# A minibinder against RNA polymerase subunit sigma-24

Target, from Actinomycetes: MDFSAYVAERRPRLVRTAVLLGCPRADAEDIVQSALLKCYRSWRKVVRADHPDAYVHRVLVTTLYDARKRRWNGELPTEELPESPTADPQWAEGLAVRRALAAMSVDHREVLVLRYFADLSERETALALGVAPGTVKSRTSRALAALAPLVEATDAH

Starting binder: SDDLADYLLNSADDEDLAEALGLLYMLARQVREIAKFGPAGKERFRREVEREIRELEAADAADDGDDAEGRAAARRRRFRIRVLRRVLEILDA

The two are predicted to dock like this:
């Protein structure tokens, strides 16, 4: 797998993934570029890994964590989303999930984003976060349970 | 201001994000419904989910449609299978 082809195909989603993991939007392109440069320097190691996408996401996650320590320390991007009047049930559904993602803990948001937006398996997510697969399973279960009441509030109206 | 909140509001036309949000919405609803089941109810629901996966996989393997409508139907089947496999994970939790 060629590095240039990998970047062309995956960079836009990696940028969105970084933002969903809490990276300020203004920094997301630079954070992803930094992570991809690290992957480039080890590209043979990346492509020989059992899970190349997990390896790339591990580098992304660690690059993001290092940036938080230095520049974004103590930043908590929690703000209530504006309520929109809606006649469309799909918009109401999406708004509920968006509100829930913005409000949930970092640990819960990370597993949901990697599992369901980045579409990594439990094992790949475990590798990306540097935790045991059982930890991913239990965190995912708790994160979905935390999401469920917020979705029910939307259904009640 | 909260960059995550602004991103989520200003990305309403992002199809990949919309699909992932739809998946999360469906799974959150399933968590609520599964929590209402006793052990026998969970086992019955698991069997129903497994049956639907098998039916969808058989339909996908038999699908020979290659026009735009056939490709769209195949994508919907594969998305449904993806949802149902995630539901099995919730049942195992």
């Amino acid at each position: 797998m060629d590095f240039s082809a990998y970047v062309a195909e995956r960079r836009p989603r990696l940028v969105r993934t970084a933002v969903l993991l809490g990276c300020p939007r203004a920094d997301a392109e630079d954070i992803v570029q930094s992570a991809l440069l690290k992957c480039y320097r080890s590209w043979r190691k990346v492509v020989r890994a059992d899970h190349p996408d997990a390896y790339v996401h591990r580098v992304l996650v660690t690059t993001l964590y290092d940036a938080r320590k230095r520049r974004w320390n103590g930043e908590l991007p929690t703000e209530e989303l504006p309520e929109s009047p809606t006649a469309d049930p799909q918009w109401a559904e999406g708004l509920a999930v968006r509100r829930a993602l913005a409000a949930m803990s970092v640990d819960h948001r990370e597993v949901l984003v990697l599992r369901y937006f980045a579409d990594l398996s439990e094992r790949e997510t475990a590798l990306a976060l540097g935790v045991a697969p059982g930890t991913v399973k239990s965190r995912t279960s708790r994160a979905l349970a935390a999401l469920a009441p917020l979705v029910e509030a939307t259904d009640a109206h | 201001s909260d960059d995550l909140a602004d991103y989520l509001l200003n990305s309403a036309d992002d199809e990949d994000l919309a699909e992932a949000l739809g998946l999360l919405y469906m799974l959150a609803r399933q968590v609520r419904e599964i929590a209402k089941f006793g052990p026998a109810g969970k086992e019955r629901f698991r069997r129903e989910v497994e049956r639907e996966i098998r039916e969808l996989e058989a339909a996908d393997a038999a699908d020979d449609g290659d026009d735009a409508e056939g490709r769209a139907a195949a994508r919907r089947r594969r998305f449904r299978i993806r949802v149902l496999r995630r539901v099995l994970e919730i049942l195992d939790a």

Binder helix 2 lies along a largely hydrophobic target surface that includes Val97, Tyr116, Phe117 and Leu147. Helix 1 sits near target Leu20 and Arg98, and helix 4 meets a charged edge around Asp119. Nothing here has been made or tested; all structures and outcomes are computed.

## Around target Phe117 and the charged edge

Trial 1, p.Leu9Ile + p.Ala20Ser, replaces residues touching target Leu81 and Phe117, respectively. The predicted consequence for complex formation is negligible. Ile9 moves to target Pro82, and Ser20 hydrogen-bonds to the target's Tyr116 backbone, apparently without net benefit.

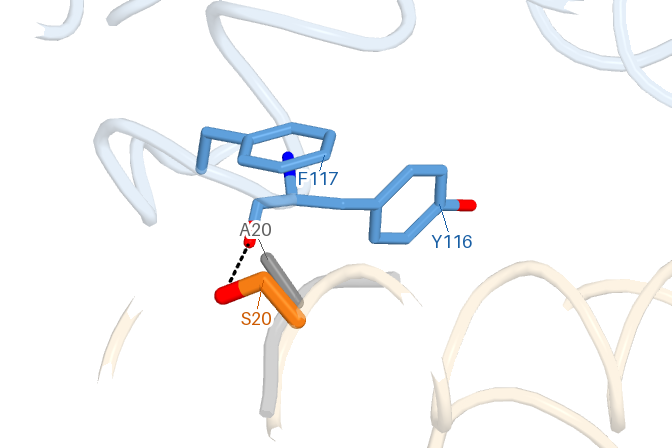
Binder p.Ala20Ser beside target Tyr116 and Phe117, with the old side chain gray, the new orange and target residues blue. Each close-up shows one of several predicted models, with close polar atoms joined by dashes; some don't hold up in repeat predictions, and the text doesn't count them.

Trial 2 is p.Leu21Lys + p.Arg86His + p.Glu89Tyr. Leu21 rests on target Val97 and Arg98, while Arg86 and Glu89 pair with target Asp119 and Arg115. Predicted binding is weaker than the starting design's. The pose shifts, Lys21 turns to target Phe117, and Tyr89's new hydrogen bond to target Glu122 seemingly cannot offset the lost packing and salt bridges.

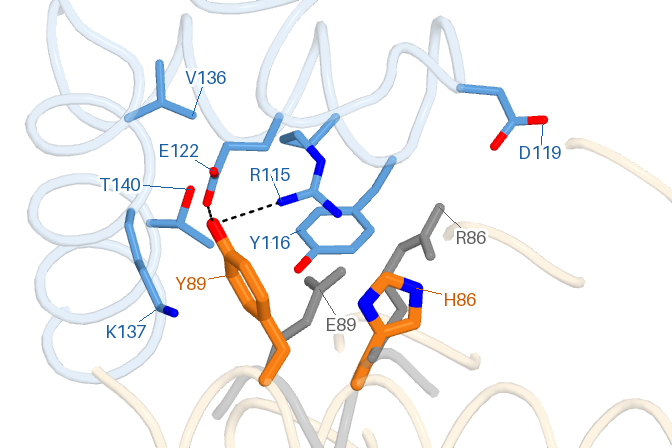
Binder p.Arg86His + p.Glu89Tyr near target Arg115, Asp119 and Glu122.

Trial 3 is p.Asp3Asn + p.Leu17Ala + p.Ala93Glu. Asp3 contacts target Pro24 and Arg25, Leu17 touches target Leu20 and Phe117, and Ala93 grazes target Lys137. Modelled recognition of the target is intact. Asn3 disengages, Ala17 touches target Arg16, and Glu93 packs against target Lys137. Binder Leu21 and Leu24 now reach target Phe117, perhaps compensating.

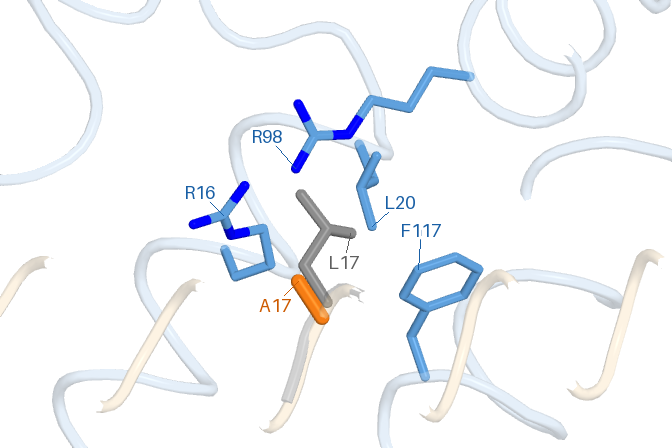
Binder p.Leu17Ala near target Arg16, Leu20 and Phe117.

Trial 4, p.Val31Ser + p.Arg86Val + p.Glu89Tyr, revisits the helix 4 charges and replaces a valine touching target Leu144 and Ala145. This lowers predicted affinity. Ser31 keeps only Leu144, the pose shifts, and both salt bridges vanish again, making their loss a plausible shared cause.

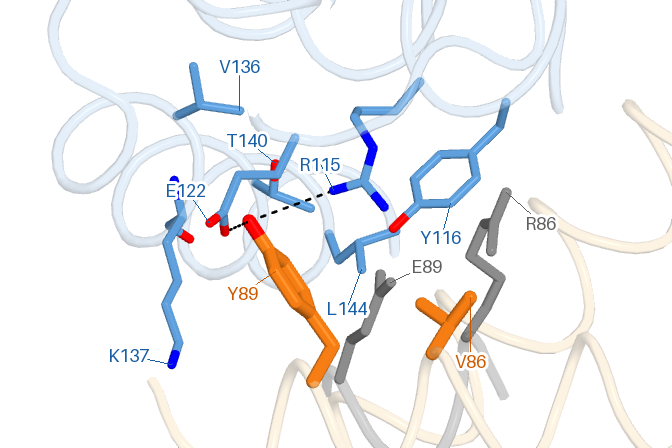
Binder p.Arg86Val + p.Glu89Tyr near target Arg115, Tyr116 and Glu122.

## The N-terminus, central surface and loops

Trial 5 is p.Asp2Tyr + p.Ala20Phe. Asp2 hydrogen-bonds to the target backbone at Thr78 and Glu79; Ala20 touches only target Phe117. The variant is predicted to bind better and becomes the best design so far. Tyr2 makes no lasting contact, but Phe20 nestles among target Leu20, Leu101, Leu112, Val113, Tyr116 and Phe117, probably filling a hydrophobic pocket that alanine leaves mostly empty.

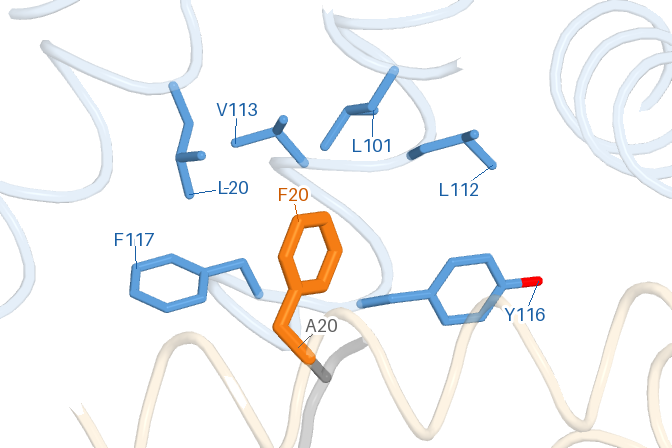
Binder p.Ala20Phe among target Leu20, Leu101, Leu112, Val113, Tyr116 and Phe117.

Trial 6, p.Tyr2Asp + p.Glu48Gln, replaces residues with no stable target contact. The modelled interaction keeps its strength, and the best design so far stands. Asp2 touches target Glu79; Gln48 stays free. Since restoring aspartate costs nothing evident, Phe20 probably explains the preceding gain.

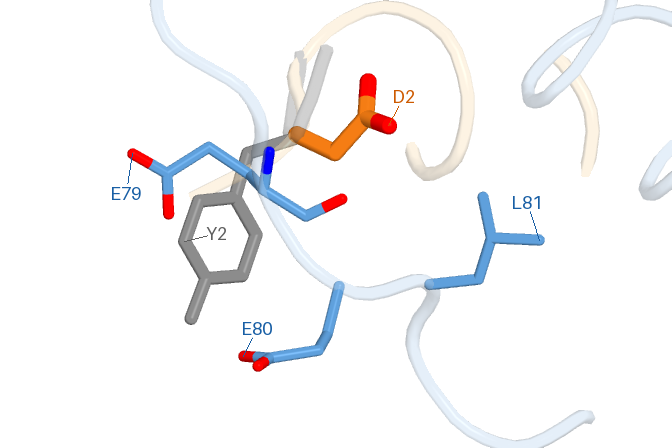
Binder p.Tyr2Asp near target Glu79, Glu80 and Leu81.

Trial 7 is p.Leu9Lys + p.Ala12Glu + p.Ala72Glu + p.Ala93Asp. Leu9 now lies against target Pro82 and Arg98, Ala93 brushes target Lys137, and the other alanines are free. The predicted consequence is a gain, and all these replacements carry forward. Lys9 and Glu72 make no persistent contact, while Glu12 and Asp93 form salt bridges with target Arg98 and Lys137. Charge complementarity may help, though no replacement is isolated.

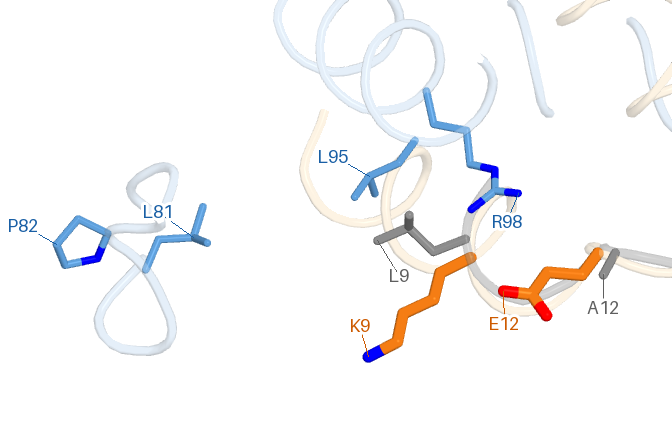
Binder p.Leu9Lys + p.Ala12Glu near target Pro82 and Arg98.

## Along helix 2 and its flanks

Trial 8 is p.Leu21Glu + p.Leu24Asp + p.Leu27Phe + p.Arg29Phe. The leucines together cover target Val97, Arg98, Leu101, Leu112 and Tyr116; Arg29 pairs with target Asp155. Predicted binding is far weaker than for the best design so far. No reliable pose emerges, so new contacts cannot be read, but burying carboxylates against hydrophobic side chains would be costly.

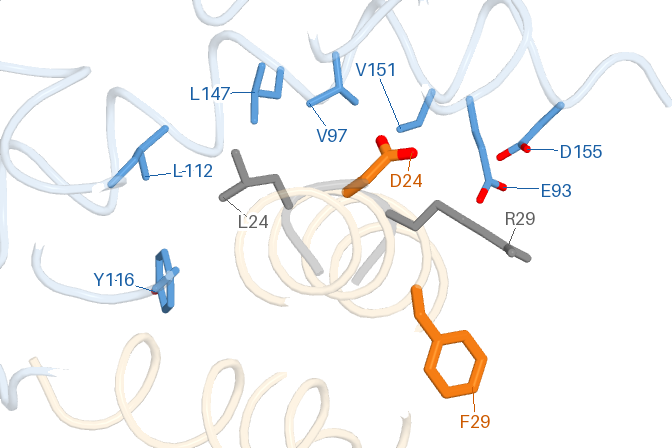
Binder p.Leu24Asp + p.Arg29Phe laid onto the earlier design's pose, near target Val97, Leu112, Tyr116 and Asp155.

Trial 9 is p.Leu17Trp + p.Arg32Lys + p.Arg86Tyr. Leu17 touches target Arg16, Leu20 and Phe117; the arginines pair with target Asp155 and Asp119. Modelled recognition is poorer. Trp17 reaches toward target Leu81 and Pro82, the pose shifts, and binder Leu4 loses packing, suggesting crowding. Lys32 touches target Ala148, and Tyr86 only hydrogen-bonds to Asp119, so both salt bridges go.

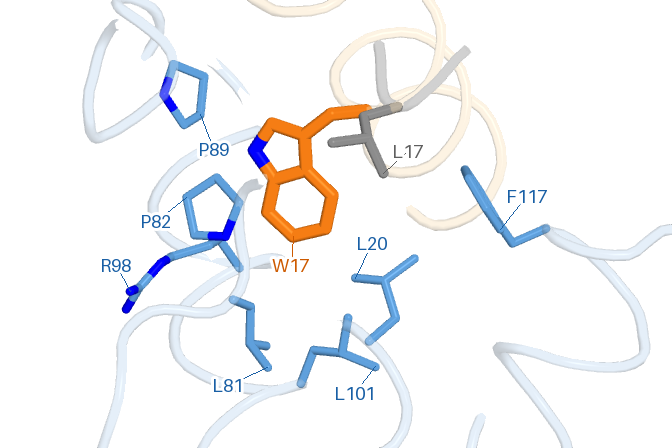
Binder p.Leu17Trp near target Leu20, Leu81, Pro82 and Arg98.

Trial 10, p.Leu17Ala + p.Arg32Ala + p.Arg86Gln + p.Asp93Glu, changes those same positions plus the partner of target Lys137. This reduces predicted affinity. The alanines scarcely reach the target, and Gln86 and Glu93 keep some packing but no salt bridges. Ala17 and Glu93 are tolerated in trial 3, so suspicion falls on the lost arginines.

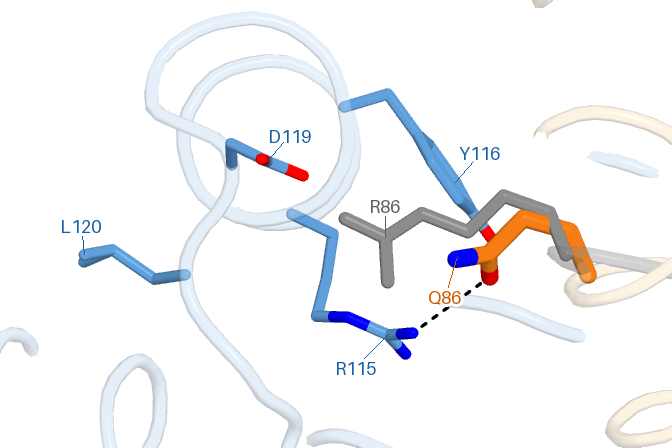
Binder p.Arg86Gln near target Tyr116 and Asp119.

Trial 11 is p.Leu21Ile + p.Leu23Ile + p.Arg32Asn. Leu21 contacts target Val97 and Arg98, Leu23 target Tyr116, and Arg32 target Glu152 and Asp155. The variant is expected to bind better and becomes the best design so far. In a shifted pose, Ile21 adds target Gly94, Ile23 only skims Tyr116, and Asn32 hydrogen-bonds to the target backbone at Ala148 and Val151. Its short amide may suit this helix end, making the salt bridge dispensable, though the credit cannot be divided.

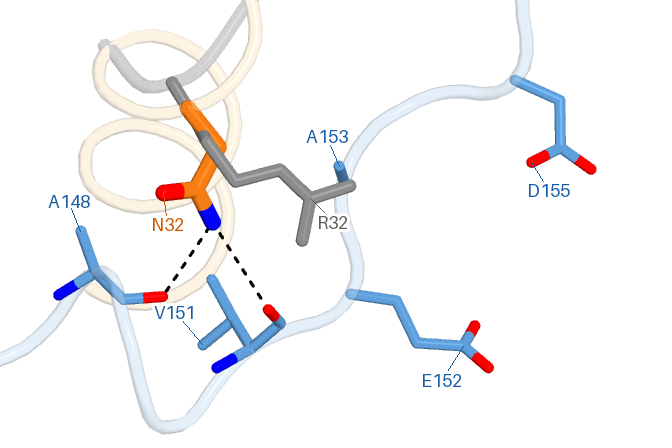
Binder p.Arg32Asn near target Ala148, Val151 and Ala153.

## The central pocket and helix 1

Trial 12 is p.Ser1Leu + p.Phe20Gly + p.Tyr25Lys. Ser1 makes a backbone hydrogen bond with target Ala102, Phe20 occupies the pocket, and Tyr25 lies on target Glu93, Val97 and Val151. The modelled interaction loses strength. Leu1 touches target Pro77 and Lys25 bonds to the target's Gln90 backbone, but Gly20 leaves the pocket empty, the likeliest cause.

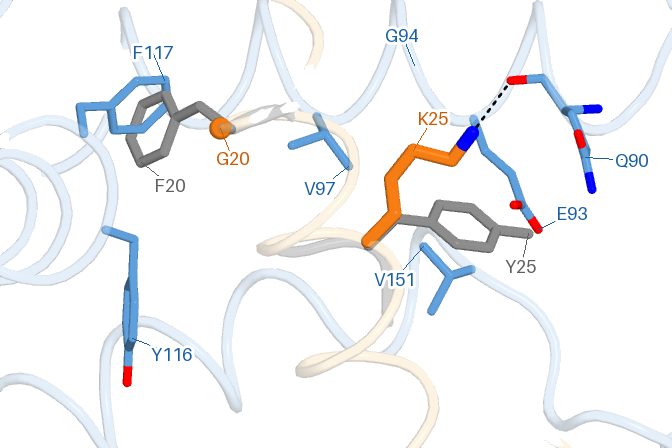
Binder p.Phe20Gly + p.Tyr25Lys near target Glu93, Val97, Tyr116 and Phe117.

Trial 13, p.Phe20Tyr + p.Phe37Leu + p.Ile90Trp, alters the pocket residue, a glancing contact with target Thr154, and packing against target Tyr116. The predicted consequence is a large loss. Tyr20 keeps the pocket contacts and hydrogen-bonds to the target's Val113 backbone, Leu37 disengages, and Trp90 moves to target Ser141. A buried hydroxyl or the bulky tryptophan could be responsible; the contacts do not settle it.

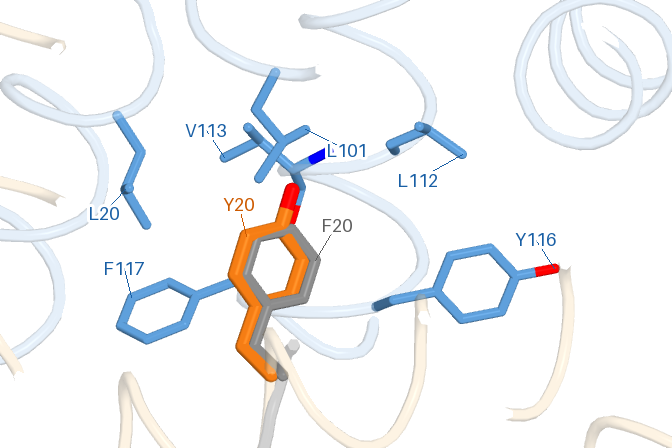
Binder p.Phe20Tyr among target Leu101, Val113, Tyr116 and Phe117.

Trial 14 is p.Ser1Phe + p.Leu4Phe + p.Ile21Ala + p.Tyr25Phe. Ser1, Ile21 and Tyr25 sit as described, and Leu4 touches target Val19, Leu20, Ala102 and Arg109. Predicted binding is weaker than for the best design so far. Phe25 preserves its packing, but Phe1 loses the backbone bond, Phe4 retains only target Leu20, and Ala21 gives up target Arg98. Looser packing probably contributes.

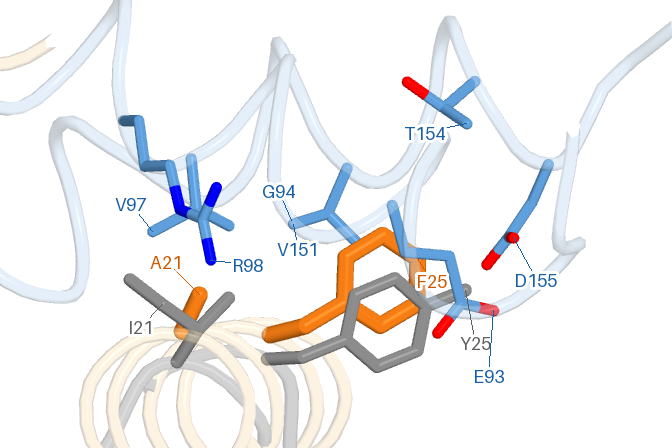
Binder p.Ile21Ala + p.Tyr25Phe near target Val97, Arg98 and Val151.

Trial 15 is p.Tyr2Asn + p.Ala5Tyr + p.Ile23Trp + p.Arg44Tyr. Tyr2's backbone now bonds to target Thr78, Ala5 touches target Leu81, Ile23 skims target Tyr116, and Arg44 is free. Modelled recognition is much poorer. Tyr5 adds target Leu95, Arg98 and Arg99, the other new residues make no lasting contact, and binder Asp6 loses its salt bridge to target Arg25. These changes hardly explain so large a drop.

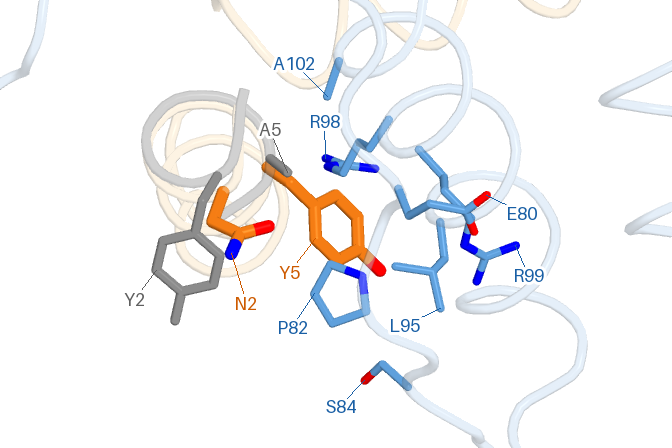
Binder p.Tyr2Asn + p.Ala5Tyr near target Glu80, Leu95, Arg98 and Arg99.

## The whole interface

The overall best comes from trial 11 and carries the replacements of trials 5, 7 and 11. It is predicted to bind far better than the start, with a confidently modelled interface.

Final binder: SYDLADYLKNSEDDEDLAEFIGILYMLARQVNEIAKFGPAGKERFRREVEREIRELEAADAADDGDDAEGREAARRRRFRIRVLRRVLEILDD

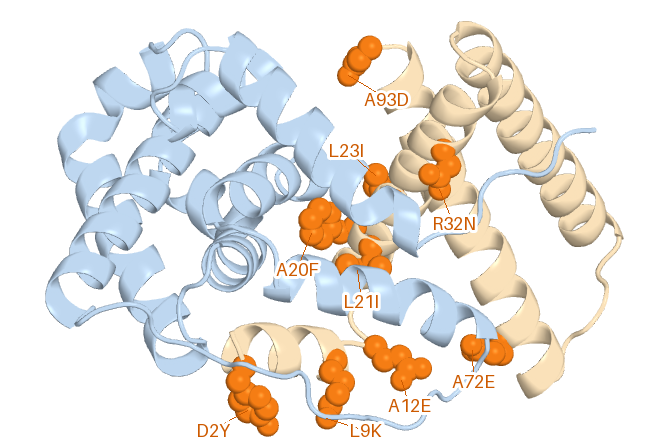
The final complex, with the target pale blue, the binder pale orange and changed side chains as orange spheres.

The predictions favor phenylalanine at binder position 20, in the pocket lined by target Leu101, Val113 and Phe117, supported by aliphatic residues at binder 4, 21 and 24. At the edges, they favor binder Asn32 against the target backbone and binder Arg86 opposite target Asp119. The acidic residues at binder 12 and 93 are less certain, since their salt bridges do not persist in the final model.

Although each occurs alongside other replacements, the predictions argue against glycine or tyrosine at binder 20, charges at 21 and 24, removal of Arg86, and bulky aromatics at 4, 5, 17, 23 or 90.